A tryptophan in a loop stands out among the many charged residues at this site on aminoglycoside N(6')-acetyltransferase type 1 from Opitutaceae. The site also takes in a helical face and several strands, and the binder is a helical miniprotein of 63 residues. All structures and binding effects described here come from computation, not from measurement.

Target sequence: MSNFQIRAATPEDDASWMRLRKALWPDCSPDRFAVERELYQRCAGVIALAFDENNHAFGFAEVTIRREHVSGSRHDVIPYLEGWYVDPLRQGEGVGRALIDFVSDWARSAGYTELASDTELENVLSQHAHKRLGFREVERVVSFIKDLDE

Starting binder: MSERVREVLREYRERFGRARSFEEIDAVAKVLLEVIKEEFPDDPEAADILYQFLLRFVQAARR

Predicted complex (target, then binder):
């Protein structure tokens, strides 16, 4: 009943990957998807997809390699979980953990010792999920904008 | 870095700054990706600078 498999995306998975990205980020356009797809090919990283027994993708995790300092990291080059999504109808079945385990194993095999991520301050469910899966909180950020319309 | 890379960075910072919608931002990003592939096919250092610029912009605009 909770039958699913995790594997790395291939070019044949682009339609599924784009659909899942749009569920997570509604503003993801075909143009943005095409740009980011190319960047992933150039900048190393991994896209993991969760499939049901009918080969329908219903979850993903997206990791890029960032070349910048991340708070709490001991390194200047670090894998970063950019997206992590499971279809709400399939949550609670261990799929989210399986996706993180997959990208963590990938990162470890590539020689990395850390995986970074972030979530919104108001997204308490995501904060809890991260902690449950072994992430430690290293900072909280509140951002402000003053509109100077003239 | 080369003078051409500096020119591209300057031009595209301006183009992104003038975009007024997510559709316009995405269109500019697609054009820049093609510029990188067309003008720097054999210059991986220059291409990396421009890909990193584009990646950071697209990630910032995701929110």
């Amino acid at each position: 009943m909770s039958n699913f498999q995790i594997r790395a995306a291939t070019p044949e998975d682009d339609a599924s990957w784009m659909r899942l990205r749009k569920a997570l980020w509604p503003d993801c356009s075909p143009d943005r998807f095409a740009v980011e797809r190319e960047l992933y090919q150039r900048c190393a990283g991994v896209i993991a997809l969760a499939f049901d027994e009918n080969n329908h993708a219903f979850g993903f995790a997206e990791v890029t390699i960032r070349r910048e300092h991340v708070s709490g990291s001991r390194h200047d080059v670090i894998p970063y979980l950019e997206g992590w999504y499971v279809d709400p109808l399939r949550q609670g079945e261990g799929v989210g953990r399986a996706l993180i385990d997959f990208v963590s194993d990938w990162a470890r095999s590539a020689g990395y010792t850390e995986l970074a991520s972030d979530t919104e301050l108001e997204n308490v469910l995501s904060q809890h999920a991260h902690k449950r899966l072994g992430f430690r909180e290293v900072e909280r950020v509140v951002s402000f904008i003053k509109d100077l319309d003239e | 870095m080369s003078e051409r890379v500096r020119e591209v960075l300057r031009e595209y910072r301006e183009r992104f700054g003038r975009a007024r919608s997510f559709e316009e931002i995405d269109a500019v990003a697609k054009v820049l990706l093609e510029v990188i592939k067309e003008e720097f096919p054999d210059d991986p250092e220059a291409a990396d600078i421009l890909y990193q610029f584009l990646l950071r912009f697209v990630q910032a605009a995701r929110r």

The binder begins with its second and third helices against the target. Each candidate is compared with the parent sequence, meaning the best design up to that point.

What does K30→M/Y51→M/Q59→E do to the starting binder?

Computed binding goes down, and the candidate cannot be placed reliably on the target. The substitutions remove three polar partners: K30 forms a salt bridge with target D31, Y51 hydrogen-bonds to target R42 while resting on L39, and Q59 hydrogen-bonds to target E82. A glutamate beside E82 might also be repelled, but no single cause can be isolated.

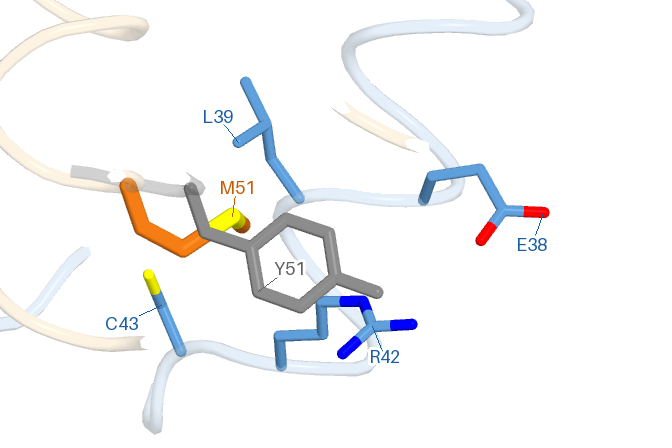
Y51→M near target E38, L39, R42 and C43, with the old side chain gray, the new one orange and the target blue. These views use one predicted model apiece and draw its polar contacts as dashes; some don't hold up in repeat predictions, and the text doesn't count them.

How does V58→L, in the third helix, fare?

It is predicted to strengthen binding greatly and enters the parent sequence. Leucine touches the same target residues as valine, R32 and E36, so its extra reach may simply fit their aliphatic stems better. Binder L55 also settles against target Y40, although Q59 loses its hydrogen bond and R62 its salt bridge to target E82.

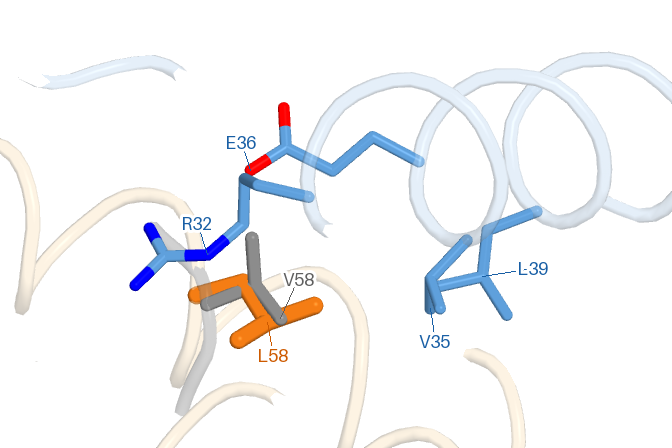
V58→L beside target R32, V35, E36 and L39.

What comes of V28→A/K30→V/Q59→H?

Predicted affinity is higher, and all three are kept. Binder position 28 has no lasting target contact either way. V30 trades the salt bridge to target D31 for packing against D31 and V35. Where Q59 hydrogen-bonded to target Y40, H59 bonds to both E82 and D118. Histidine plausibly suits this acidic pair, though the credit cannot be divided.

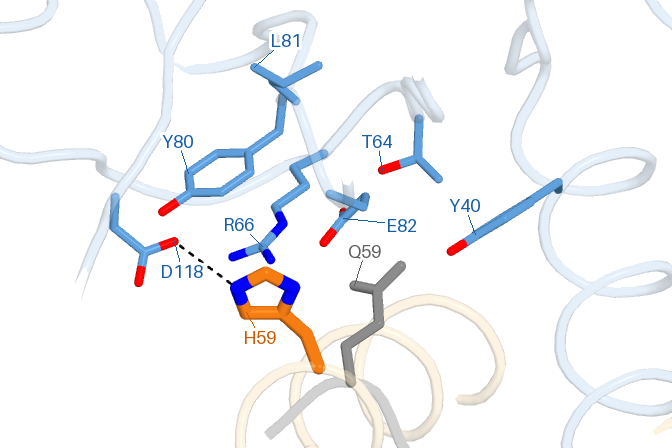
Q59→H among target residues including Y40, E82 and D118.

What happens with R62→Y, at the end of the third helix?

The candidate underperforms badly in silico. Despite lying near the like charge of target R21, arginine forms salt bridges with E36 and E62, hydrogen-bonds to Y40 and the E82 backbone, and leans on the site's tryptophan, W25. Tyrosine only rests against target R32, probably because a neutral ring cannot serve this acidic cluster.

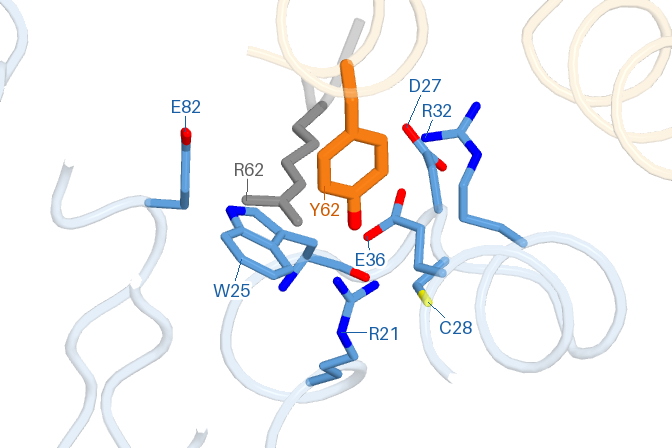
R62→Y with target residues including W25, R32, E36 and E82.

Where does L33→F/Q52→E lead?

Computed binding drops sharply. F33 keeps leucine's contacts with target V35 and E38 and adds L39. E52 merely grazes target R67, whereas Q52 hydrogen-bonded to the backbone of I65 and R67. Glutamate lacks the amide's donor group, a possible cause, but the binder's salt bridges from K37 to target E38 and from D48 to target R67 also vanish.

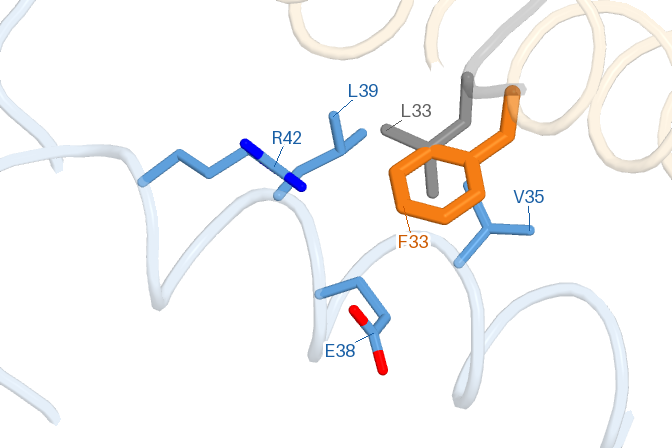
L33→F beside target V35, E38, L39 and R42.

What is the effect of D26→S/L54→I/A61→M?

The trio is computed to be highly unfavorable. Serine gives up aspartate's salt bridge to target R32 and hydrogen bond to S29, leaving only glancing contacts. I54 still rests on target L39, and M61 hardly reaches R32, much like the alanine before it. The lost charge pair is the most visible suspect.

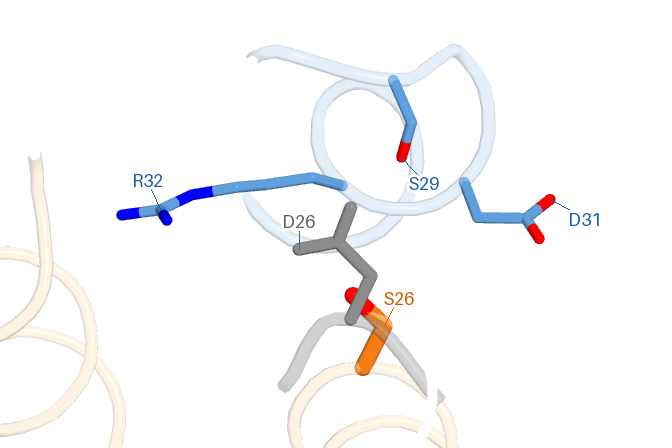
D26→S near target S29, D31 and R32.

How does L58→W compare with the parent sequence?

Predicted affinity is much lower. Tryptophan keeps target R32 and E36, adds V35 and L39, and hydrogen-bonds to E36. However, the binder shifts, losing the contact of F22 with target D27 and the salt bridge of D48 with target R67. The ring seems too bulky to fit without disturbing the rest.

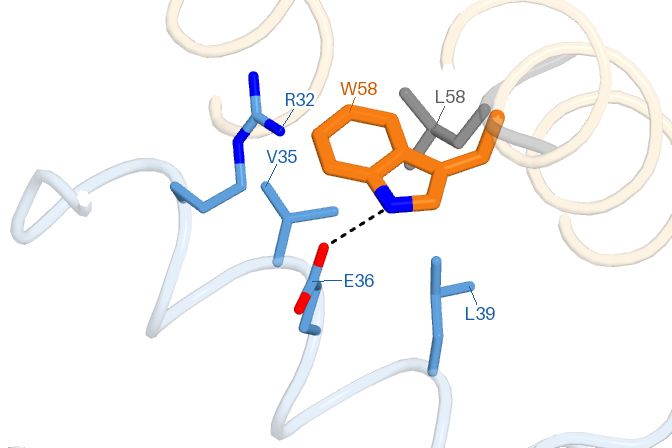
L58→W by target R32, V35, E36 and L39, with the old binder overlaid on the new pose.

And R62→V?

This substitution is predicted to weaken binding. Like tyrosine, valine touches only target R32, and arginine's salt bridges and hydrogen bonds are gone. With both a large and a small neutral side chain falling short, the position appears to need a long, positively charged one.

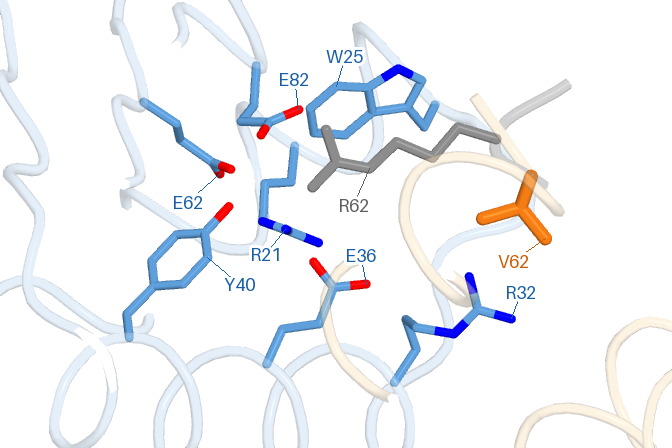
R62→V with target residues including W25, E36, Y40, E62 and E82.

What about F22→P/I25→V, early in the second helix?

The pair outperforms the parent sequence in silico and is carried forward. The contacts do not explain why: P22 rests on target D27 as phenylalanine did, and V25 brushes target R32 as isoleucine did. Proline is often comfortable at the start of a helix, which may play a part.

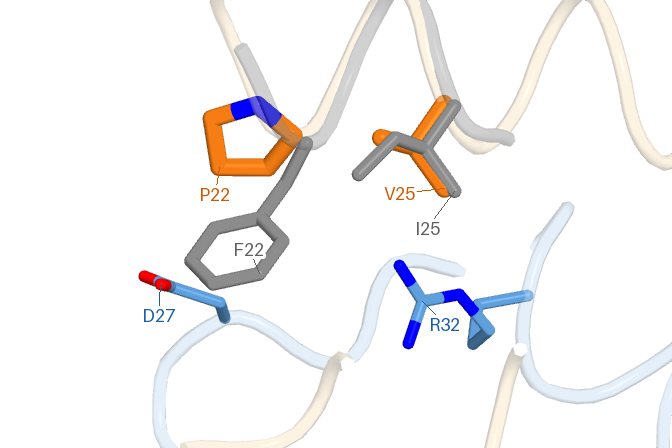
F22→P/I25→V near target D27 and R32.

What follows from V30→K/K37→Q/L58→F?

Computed binding falls steeply. K30 regains its salt bridge to target D31, while Q37 exchanges a salt bridge with target E38 for a hydrogen bond to R42. F58 spreads onto target V35 and L39, as tryptophan did, and binder R62 loses its bonds to target Y40 and E62. Crowding at position 58 is a reasonable, unproven explanation.

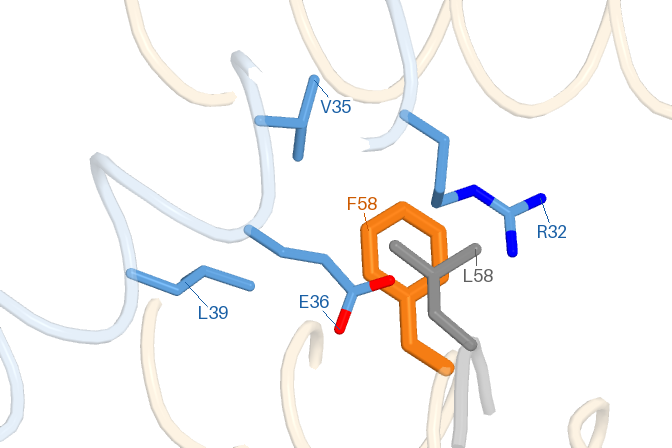
L58→F against target R32, V35, E36 and L39.

How does V25→W/R63→Y turn out?

It is computed to be strongly unfavorable. The binder's new tryptophan finds no stable target contact. At the binder's tip, Y63 lies on the target's W25 and C28, abandoning arginine's salt bridge to E120. Binder Q52 also loses its hydrogen bonds to the target backbone, so the new packing apparently fails to repay the polar losses.

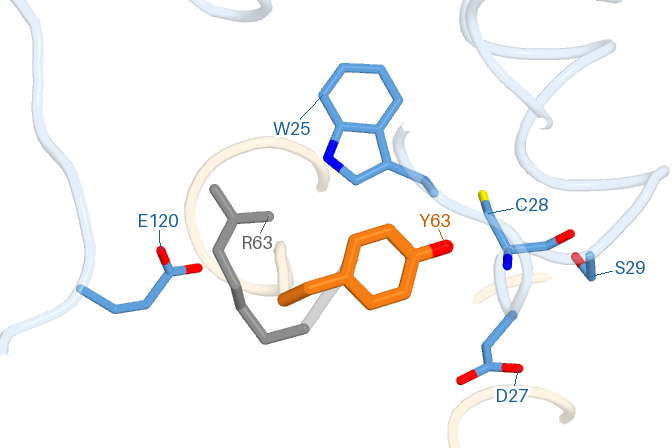
R63→Y with target W25, D27, C28, S29 and E120.

What does L55→M/R63→E bring?

Predicted affinity is far lower. L55 nestles among target Y40, C43, T64 and E82, but methionine leaves them for W25. E63 has no lasting target contact, as might be expected when an acid replaces the partner of target E120. Binder H59 also loses its bond to target D118. Either substitution could be responsible.

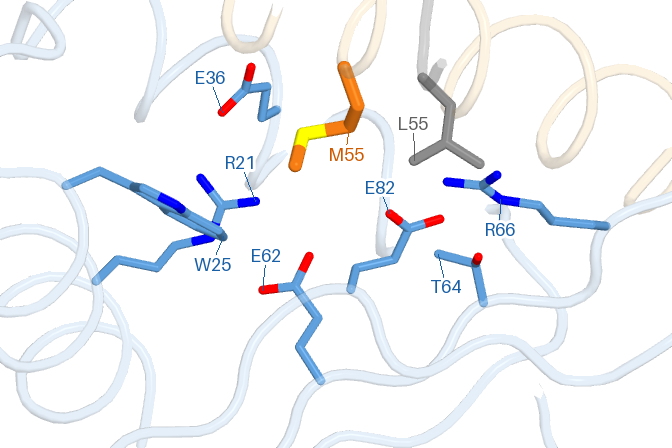
L55→M among target residues including W25, T64 and E82.

What does D26→L do on its own?

Computed binding goes down. Leucine packs against target D31, R32 and V35 but cannot reproduce aspartate's bonds to S29 and R32, and binder L33 and K37 stop packing on target E38. Together with the serine candidate, this suggests that the position benefits from its negative charge.

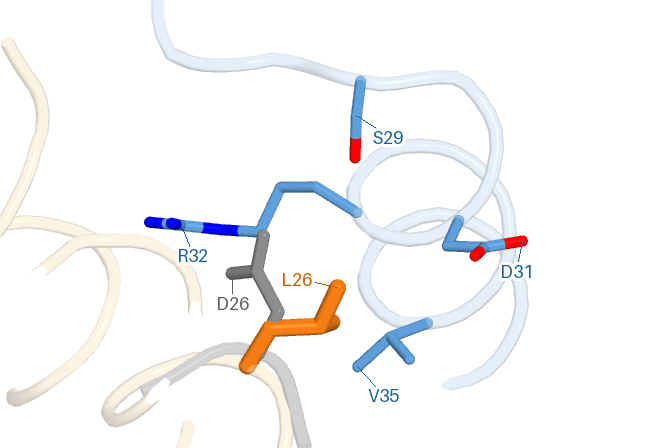
D26→L beside target S29, D31, R32 and V35.

How does the binder respond to A29→P/Y51→K?

The pair is predicted to weaken binding severely, and no dependable bound arrangement emerges. A29 only skims target V35, but a proline in mid-helix could distort the binder. Lysine replaces a ring lying on target L39 and R42 with a charge that R42 may repel. The two effects cannot be separated.

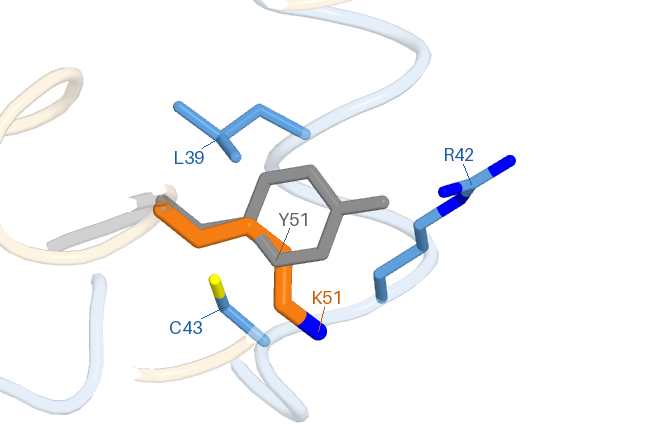
Y51→K near target L39, R42 and C43.

Does Y51→W change anything?

The candidate underperforms in silico. Tryptophan lies on target L39 and R42 just as tyrosine does, so the contacts offer no clear reason. Tyrosine's size and shape may simply fit this surface better.

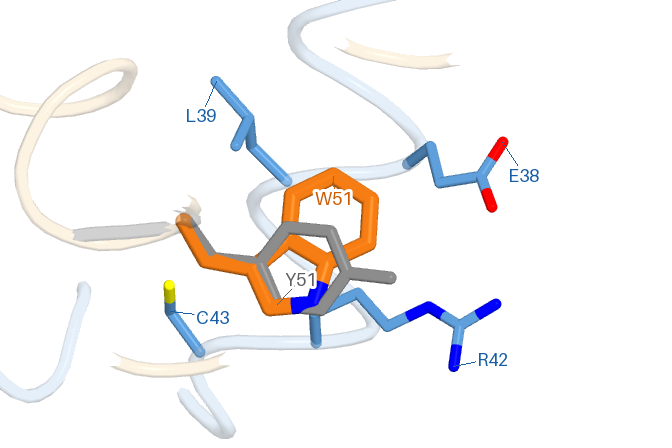
Y51→W beside target E38, L39, R42 and C43.

What results from L58→P/R62→F?

Computed binding goes down by a wide margin. Neither new residue keeps a stable target contact, so leucine's packing and arginine's polar network both disappear. The binder shifts, and its D26 no longer packs on target R32. Proline may also disrupt the third helix.

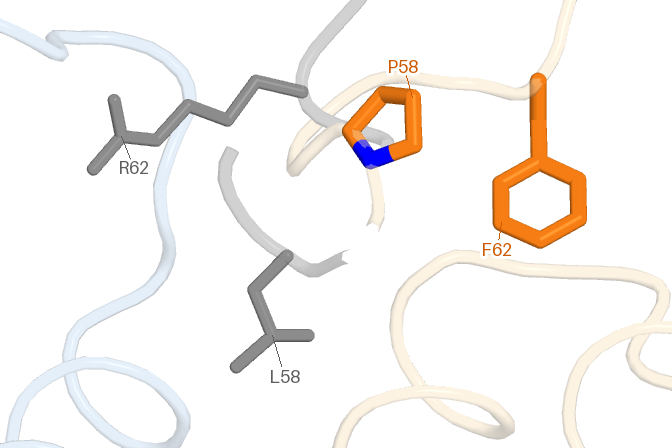
L58→P/R62→F, with the old binder overlaid on the new pose and no target residue near enough to draw.

What is the outcome of L58→N?

Predicted affinity is much lower. Asparagine still touches target R32 and E36 and even hydrogen-bonds to both, but binder H59 loses its bonds to target E82 and D118, and L55 leaves target C43. Although the neighbors are charged, this position seems better served by nonpolar packing on their stems.

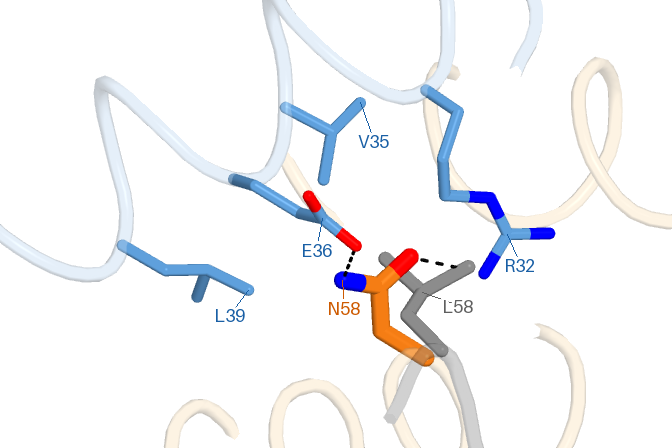
L58→N by target R32, V35, E36 and L39.

The best design overall carries F22→P/I25→V/V28→A/K30→V/V58→L/Q59→H. It far outperforms the starting binder in silico, and its interface is predicted with confidence.

Final binder: MSERVREVLREYRERFGRARSPEEVDAAAVVLLEVIKEEFPDDPEAADILYQFLLRFLHAARR

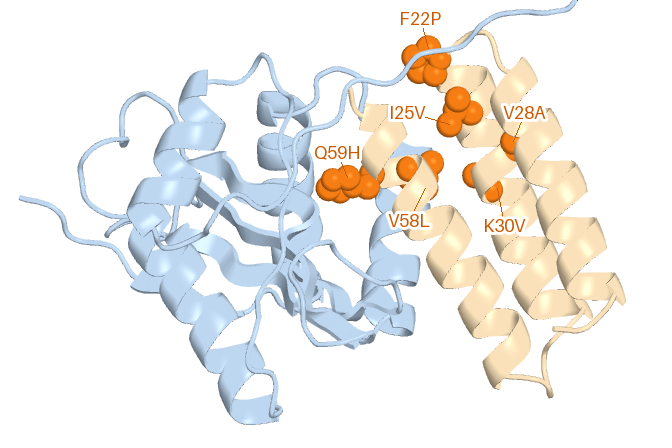
The final complex, with the target pale blue, the binder pale orange and the side chains that differ from the start as orange spheres.

What, then, does this target want from a binder?

The predictions favor a nonpolar core bordered by matched charges. The clearest single-substitution evidence supports leucine at binder position 58 against target R32 and E36, arginine at 62 reaching target E36 and E62, aspartate at 26 facing target S29 and R32, and tyrosine at 51 over target L39 and R42.

Evidence from combined substitutions is less direct. It favors L55 against target Y40, C43 and T64, Q52 bonding to the target backbone at I65 and R67, H59 between target E82 and D118, and R63 paired with target E120.

The predictions argue against aromatic or polar side chains at binder position 58, neutral replacements at 26 and 62, a larger ring at 51 and, more tentatively, proline in mid-helix. Extra contacts at one position repeatedly fail to raise predicted affinity when established ones are lost elsewhere.